# Substitutions in a nanobody directed at cytidine deaminase

Target, a gammaproteobacterial cytidine deaminase: MCDHYPALLTVAKQGAENAYAPYSNFPVGAAILMKDGQIIPGCNVENASYGLGLCAERNALTSAAAQGYKPGDIKELVLYIPHKQMFSPCGACRQFMSEFMAAETPVTATNIDGEKKHWTVAELLPDGFLMPE

Starting binder, a 113-residue nanobody: DVQLQASGGGSVQAGGSLRLSCVASQNTSSFWTIGWYRQVPGSQRERVALIIIDLIDYAGSVEGRFTISRDNAKNSIYLQMNNLKPEDSAVYYCRAQKYLSYWGQGTQVTVSS

The predicted pose of the binder on its target:
Amino acid sequence: MCDHYPALLTVAKQGAENAYAPYSNFPVGAAILMKDGQIIPGCNVENASYGLGLCAERNALTSAAAQGYKPGDIKELVLYIPHKQMFSPCGACRQFMSEFMAAETPVTATNIDGEKKHWTVAELLPDGFLMPE
Amino acid sequence: DVQLQASGGGSVQAGGSLRLSCVASQNTSSFWTIGWYRQVPGSQRERVALIIIDLIDYAGSVEGRFTISRDNAKNSIYLQMNNLKPEDSAVYYCRAQKYLSYWGQGTQVTVSS
């Protein structure tokens, strides 16, 4: 596997700087590498109605869709959390990733201290819901 | 406002070499991705050779034959194309991408058998 992680981390850090997180004060950045070599950033975008908030992962994935990318066009996703607290993607984001990313696609979360957690999309949501063909 | 100027295309016989150049109006290290794509009429543009931050990425069809390089002092990237094949005939475009994507004008490469 080609090691695109350092490049994606750089972009994810820049994404976190743009987060709109006034309610939690917990900015998160994301970056996805597309198969054509484009990197798309993401950041969390909160809302006073918390159910309308958008995680950094979903922000990046929806941005990719708006640019015309299709499910399966993603090579890798990296999350950056500029905090000591380490976390994994939430359930809504895991379902979203399952829709747009292949099962073997690598996902990495990195905190401010450089600690990492790694998964594939399949590991994040085993036996997840997909609409029958 | 970023401008890219691509040059170096031309006609060559199979087995020959060409060197493409792309000059950017600003420092090439300010972009996340910079490099070369190509397009045959009726097809989508395909990646050829990219510099992604500091990682060099080649399409499988050109690996071992093409070499991408960067000269930051000249705001330039280059594509050395060796052992050219008729299948390499295309319009070649340079692209620089950060939050926005910028394309150069194309330069035609024609490889005759």

Numbering is sequential along each chain, not by an antibody scheme. The target site spans an N-terminal helix (including H4, A7, V11 and Q14), the loop residue D36 and a strand (G37, Q38, I39 and P41). All three binder CDRs and framework Y37 contact it. Structures and binding effects are model predictions, and experiments might disagree. Each round modifies the incumbent, the best design so far.

## Round 1: Y99S

Binder Y99, in CDR3, packs on target P41. The predicted effect of Y99S on binding is a large reduction. No reliable pose emerges; serine is probably too small to replace the stacking of an aromatic ring on proline.

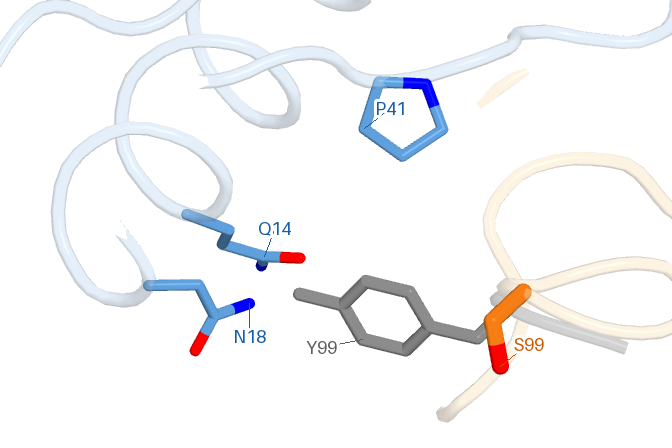
Y99S beside target Q14, N18 and P41, with the old side chain gray, the new one orange and target residues blue. Only one of the repeated predictions is pictured each time, with dashes for its possible hydrogen bonds; the text goes by what most predictions agree on, which may be fewer bonds.

## Round 2: K98R and Y99M

In CDR3, K98 grazes target Q14, and Y99 lies against target P41. The predicted outcome is a large loss of affinity. The binding mode is uncertain. Removing the ring may again matter, but the two effects are not separated.

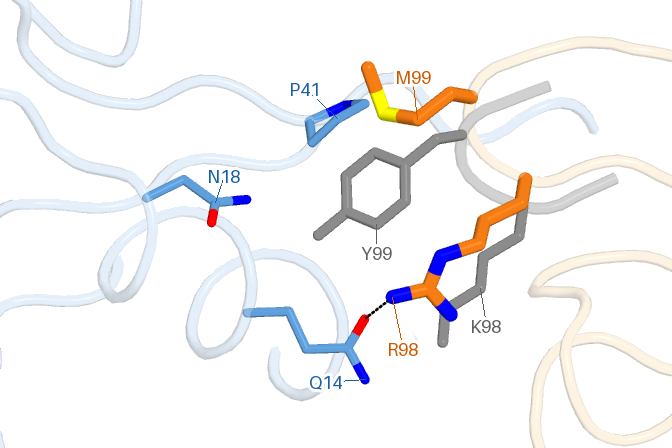
K98R and Y99M with target Q14, N18 and P41.

## Round 3: I34M and D57E

CDR1 residue I34 has no stable target contact, and CDR2 residue D57 only brushes target H4. Versus the incumbent, the variant is predicted to bind worse. It cannot be placed confidently, and such marginal contacts do not explain the loss.

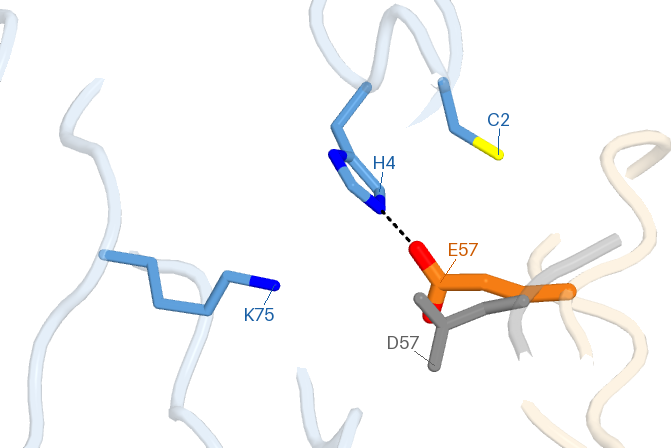
D57E with target C2, H4 and K75.

## Round 4: L55Q and R95Y

L55 in CDR2 rests on target H4, while R95 in CDR3 forms a salt bridge with target D36 and a hydrogen bond to Q38. Carrying both substitutions, the binder is expected to be much weaker. No dependable pose results. Added polarity at 55 or a rigid ring at 95 could be responsible.

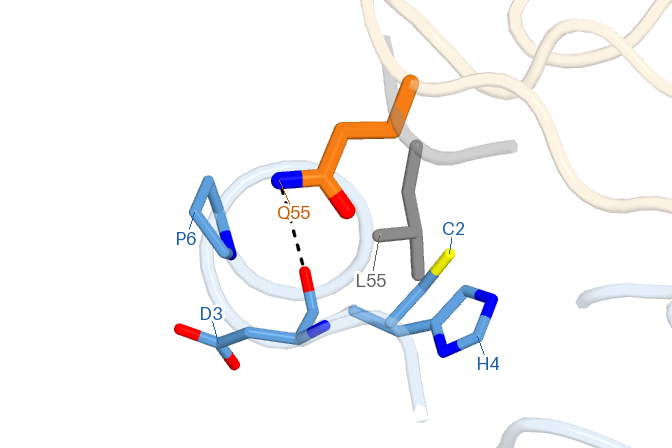
L55Q with target C2, D3, H4 and P6.

## Round 5: I52L

I52, in CDR2, packs against target I39. The computed effect of I52L is essentially neutral, and the incumbent stays. Leucine keeps that contact, and binder I53 gains one with target T10. Either isomer seems to suit this hydrophobic patch.

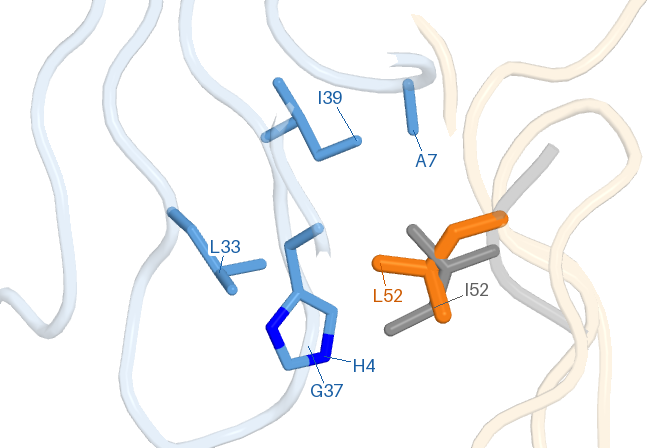
I52L with target H4, A7, L33, G37 and I39.

## Round 6: I53K and Y99S

I53 in CDR2 contacts target A7, and Y99 covers target P41. The prediction is a large loss of affinity, with no clear binding mode. Y99S alone produces such a loss, so the lysine's effect is unknown.

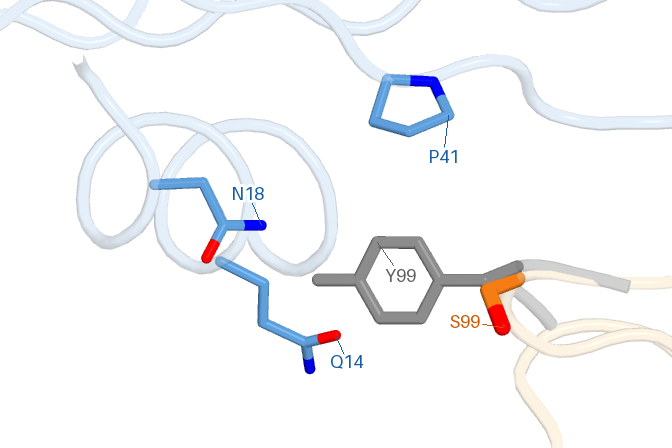
Y99S with target Q14, N18 and P41, overlaid on the earlier design's pose.

## Round 7: T33W and Y99R

T33 in CDR1 hydrogen-bonds to the backbone of target G37, and Y99 sits on target P41. The variant is modelled to bind far worse than the incumbent. Its placement is unresolved. Tryptophan lacks threonine's hydroxyl and may crowd the strand, while arginine removes the ring at 99.

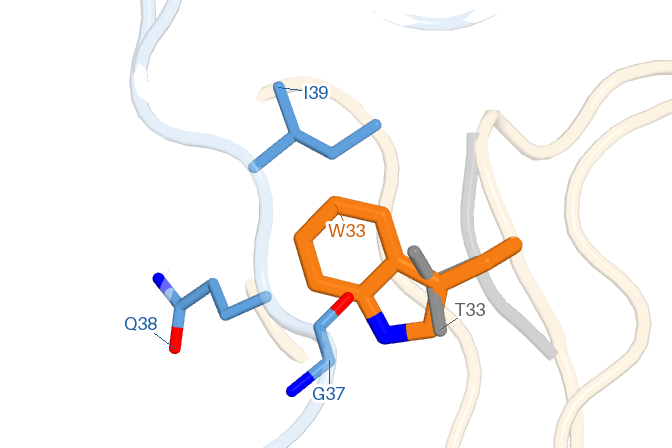
T33W with target G37, Q38 and I39, overlaid on the earlier design's pose.

## Round 8: L50R and I52L

In CDR2, L50 lies against target G37 and I52 against target I39. With this pair, the binder is expected to be much weaker, and it finds no reliable pose. Since I52L alone is neutral, the likely cause is L50R, which puts a long, charged side chain into a close-packed spot.

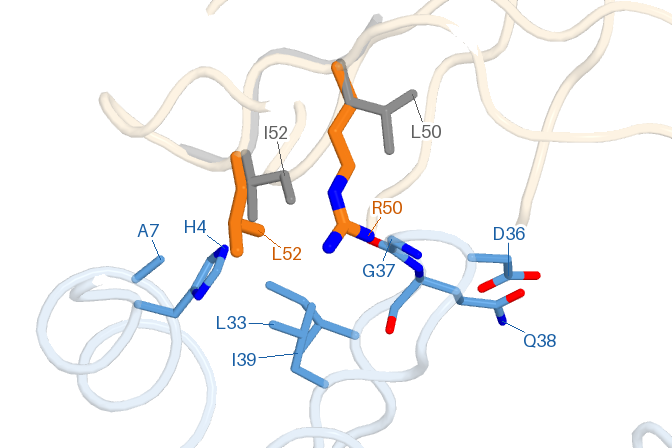
L50R and I52L with target D36, G37, Q38 and I39, overlaid on the earlier design's pose.

## Round 9: Y99M

The Y99 ring that meets target P41 now becomes methionine alone. The predicted effect is a reduction in binding, smaller than with serine. The pose remains uncertain. A flexible hydrophobic chain may only partly replace a flat ring.

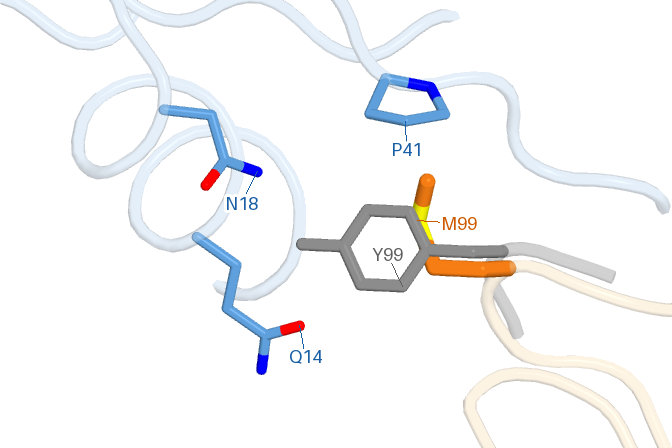
Y99M with target Q14, N18 and P41.

## Round 10: I52V and L55Y

Binder I52 and L55 contact target I39 and H4, respectively. The computed outcome is a large loss of affinity, without a trustworthy pose. Valine may underfill its site, or tyrosine may be too bulky for its own.

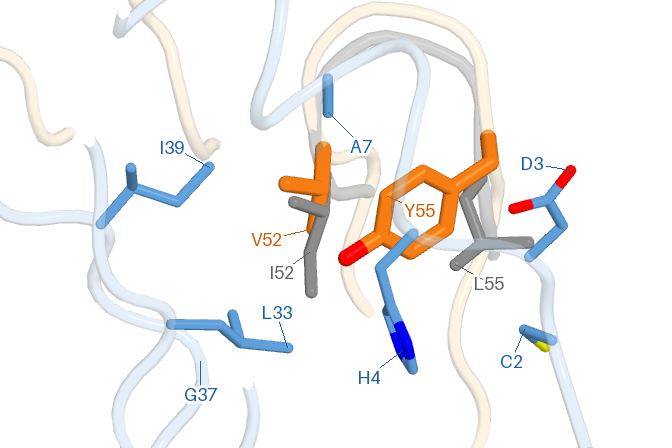
I52V and L55Y with target H4, A7 and I39.

## Round 11: R95L and Q97G

R95 pairs with target D36 and Q38; Q97, also in CDR3, packs on target Q38 and hydrogen-bonds to the I39 backbone. The variant is predicted to bind far worse. No convincing complex forms. Glycine at 97 removes a side chain lying along the strand and may loosen the loop, although neither substitution is isolated.

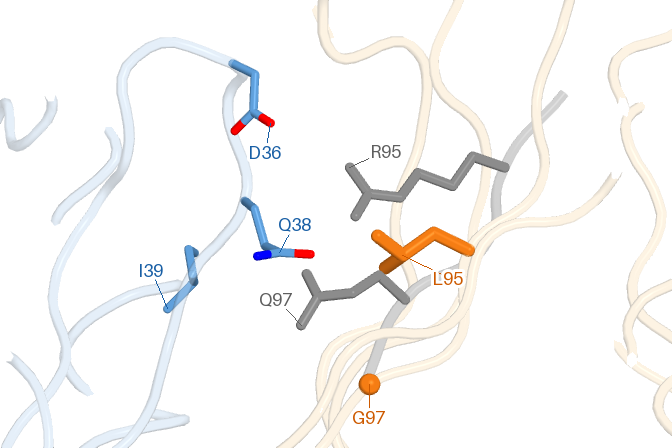
R95L and Q97G with target D36, Q38 and I39.

## Round 12: L55I

Binder L55 rests on target H4. Carrying L55I, the binder is expected to be stronger, and it becomes the incumbent. Isoleucine packs on target C2 instead, suggesting that branching nearer the backbone better fits the target's N-terminal end.

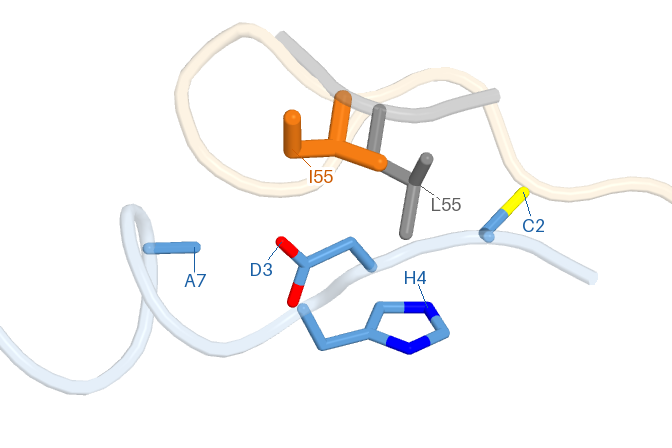
L55I with target C2, D3, H4 and A7.

## Round 13: I52V and D57W

I52 packs on target I39, while D57 lightly touches target C2 and H4. The modelled effect is a large reduction in binding, with no secure pose. Both variants containing I52V fare badly, but here the bulky tryptophan could equally be responsible.

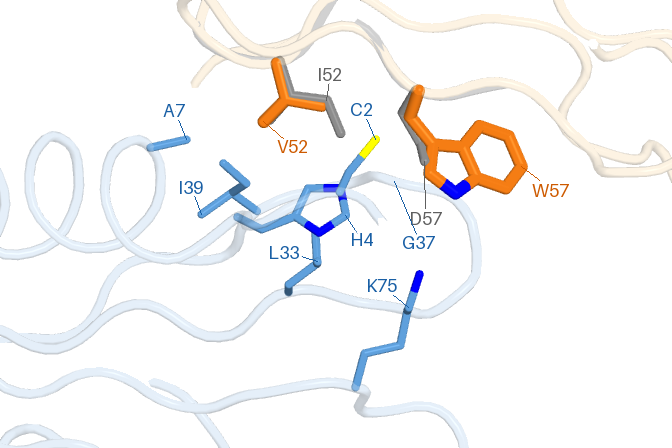
I52V and D57W with target C2, H4, I39 and K75, overlaid on the earlier design's pose.

## Round 14: I55Y

The incumbent's I55 contacts target C2. The predicted outcome of I55Y is a loss of affinity. Tyrosine packs on target H4 instead, and the salt bridge from binder R95 to target D36 disappears. The larger ring may shift how the binder sits.

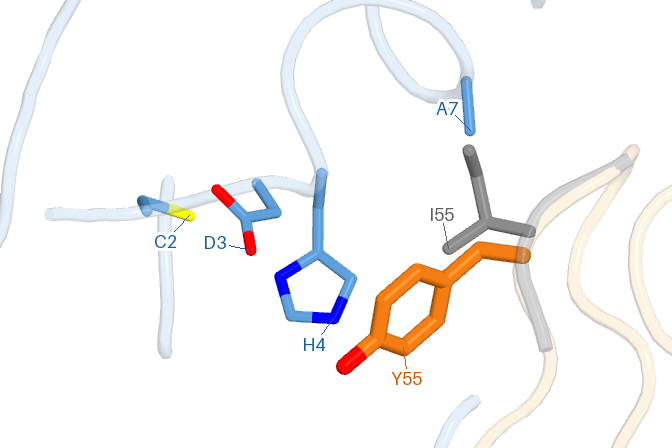
I55Y with target C2, D3, H4 and A7.

## Round 15: I53L and Q97R

I53 touches target A7, and Q97 engages target Q38 and the I39 backbone. The variant is computed to bind far worse than the incumbent. Its pose is undetermined. Arginine may fit the strand poorly, though a contribution from I53L cannot be excluded.

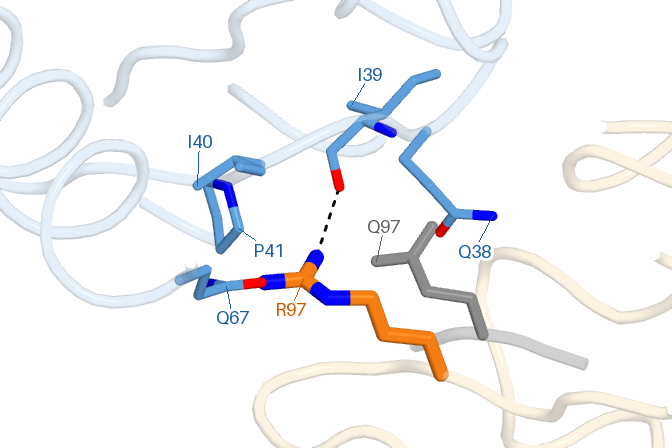
Q97R with target Q38, I39 and P41.

## Round 16: I52L and R95G

I52 packs on target I39, and R95 makes its salt bridge to target D36 and hydrogen bond to Q38. With both substitutions, the binder is expected to be much stronger, and it becomes the incumbent. L52 retains the I39 contact, while G95 has no steady contact. Binder I55 gains packing on target P6, and binder S101 a hydrogen bond to target Q38.

I52L is neutral in the starting design, which points to R95G or the combination, although R95G is never tested alone. Removing the arginine may let CDR3 settle against the strand, in room that tyrosine or leucine would not leave.

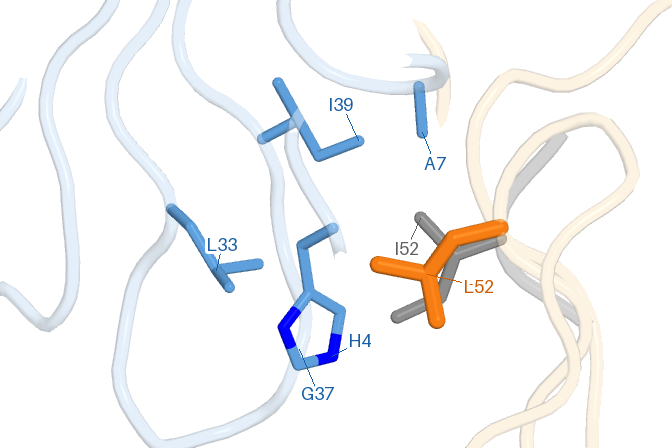
I52L with target H4, A7, L33, G37 and I39.

## Round 17: I56A and K98R

I56 in CDR2 grazes target C2, and K98 grazes target Q14. The predicted effect is a reduction in binding. A56 still only brushes C2, and R98 hydrogen-bonds to Q14. Binder T33 gains packing on target I39 but loses its hydrogen bond to the G37 backbone, which may outweigh the new contacts.

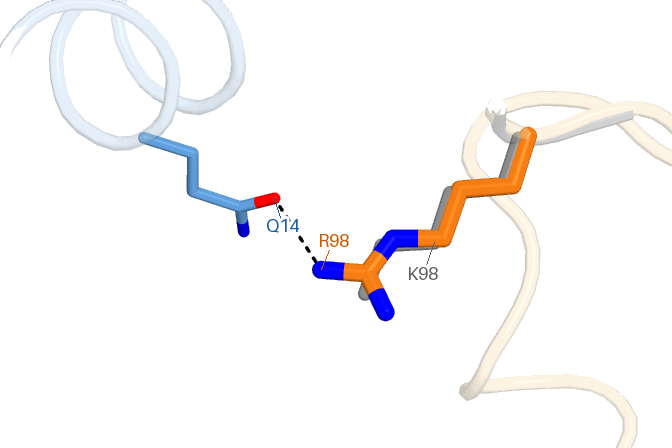
K98R with target Q14.

## The final design

The best design is that of round 16, carrying I52L, L55I and R95G: DVQLQASGGGSVQAGGSLRLSCVASQNTSSFWTIGWYRQVPGSQRERVALILIDIIDYAGSVEGRFTISRDNAKNSIYLQMNNLKPEDSAVYYCGAQKYLSYWGQGTQVTVSS

It is predicted to bind far better than the start, with a confidently modelled interface.

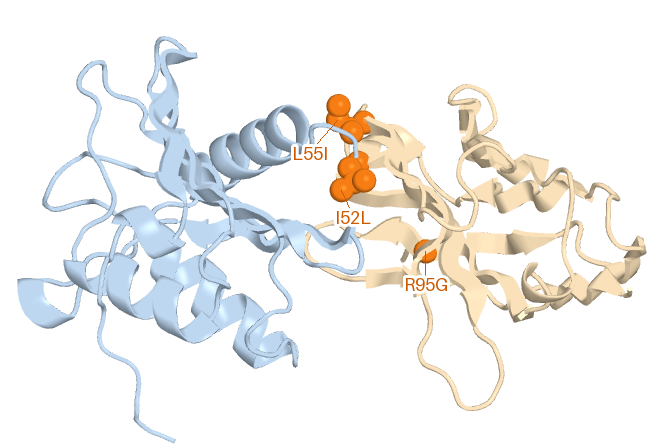
The final complex, with the target pale blue, the binder pale orange and side chains that differ from the start as orange spheres.

## What the target wants

The predictions favor aliphatic CDR2 side chains: L50 on target G37, leucine or isoleucine at 52 on target I39, I53 on target A7 and T10, and I55 on target C2 and P6. They also favor tyrosine at 99, which covers target P41 and, in the final design, hydrogen-bonds to target N18. Binder W32, never varied, packs on target V11 and P41 and hydrogen-bonds to Q14.

Neutral polar residues secure the strand and its adjoining loop. Binder T33, Y37 and Q97 bond to the backbones of target G37, D36 and I39, respectively, and binder S101 bonds to target Q38. Binder D57 adds a hydrogen bond to target H4. At 95, the predictions favor glycine, alongside L52, despite the lost salt bridge.

They disfavor serine or methionine at 99, tyrosine at 55 and probably arginine at 50. Valine at 52, tryptophan at 33 or 57 and replacements of Q97 are suspect, but appear only in pairs. Binder R47 remains close to the like-charged target K75, an untested possible liability.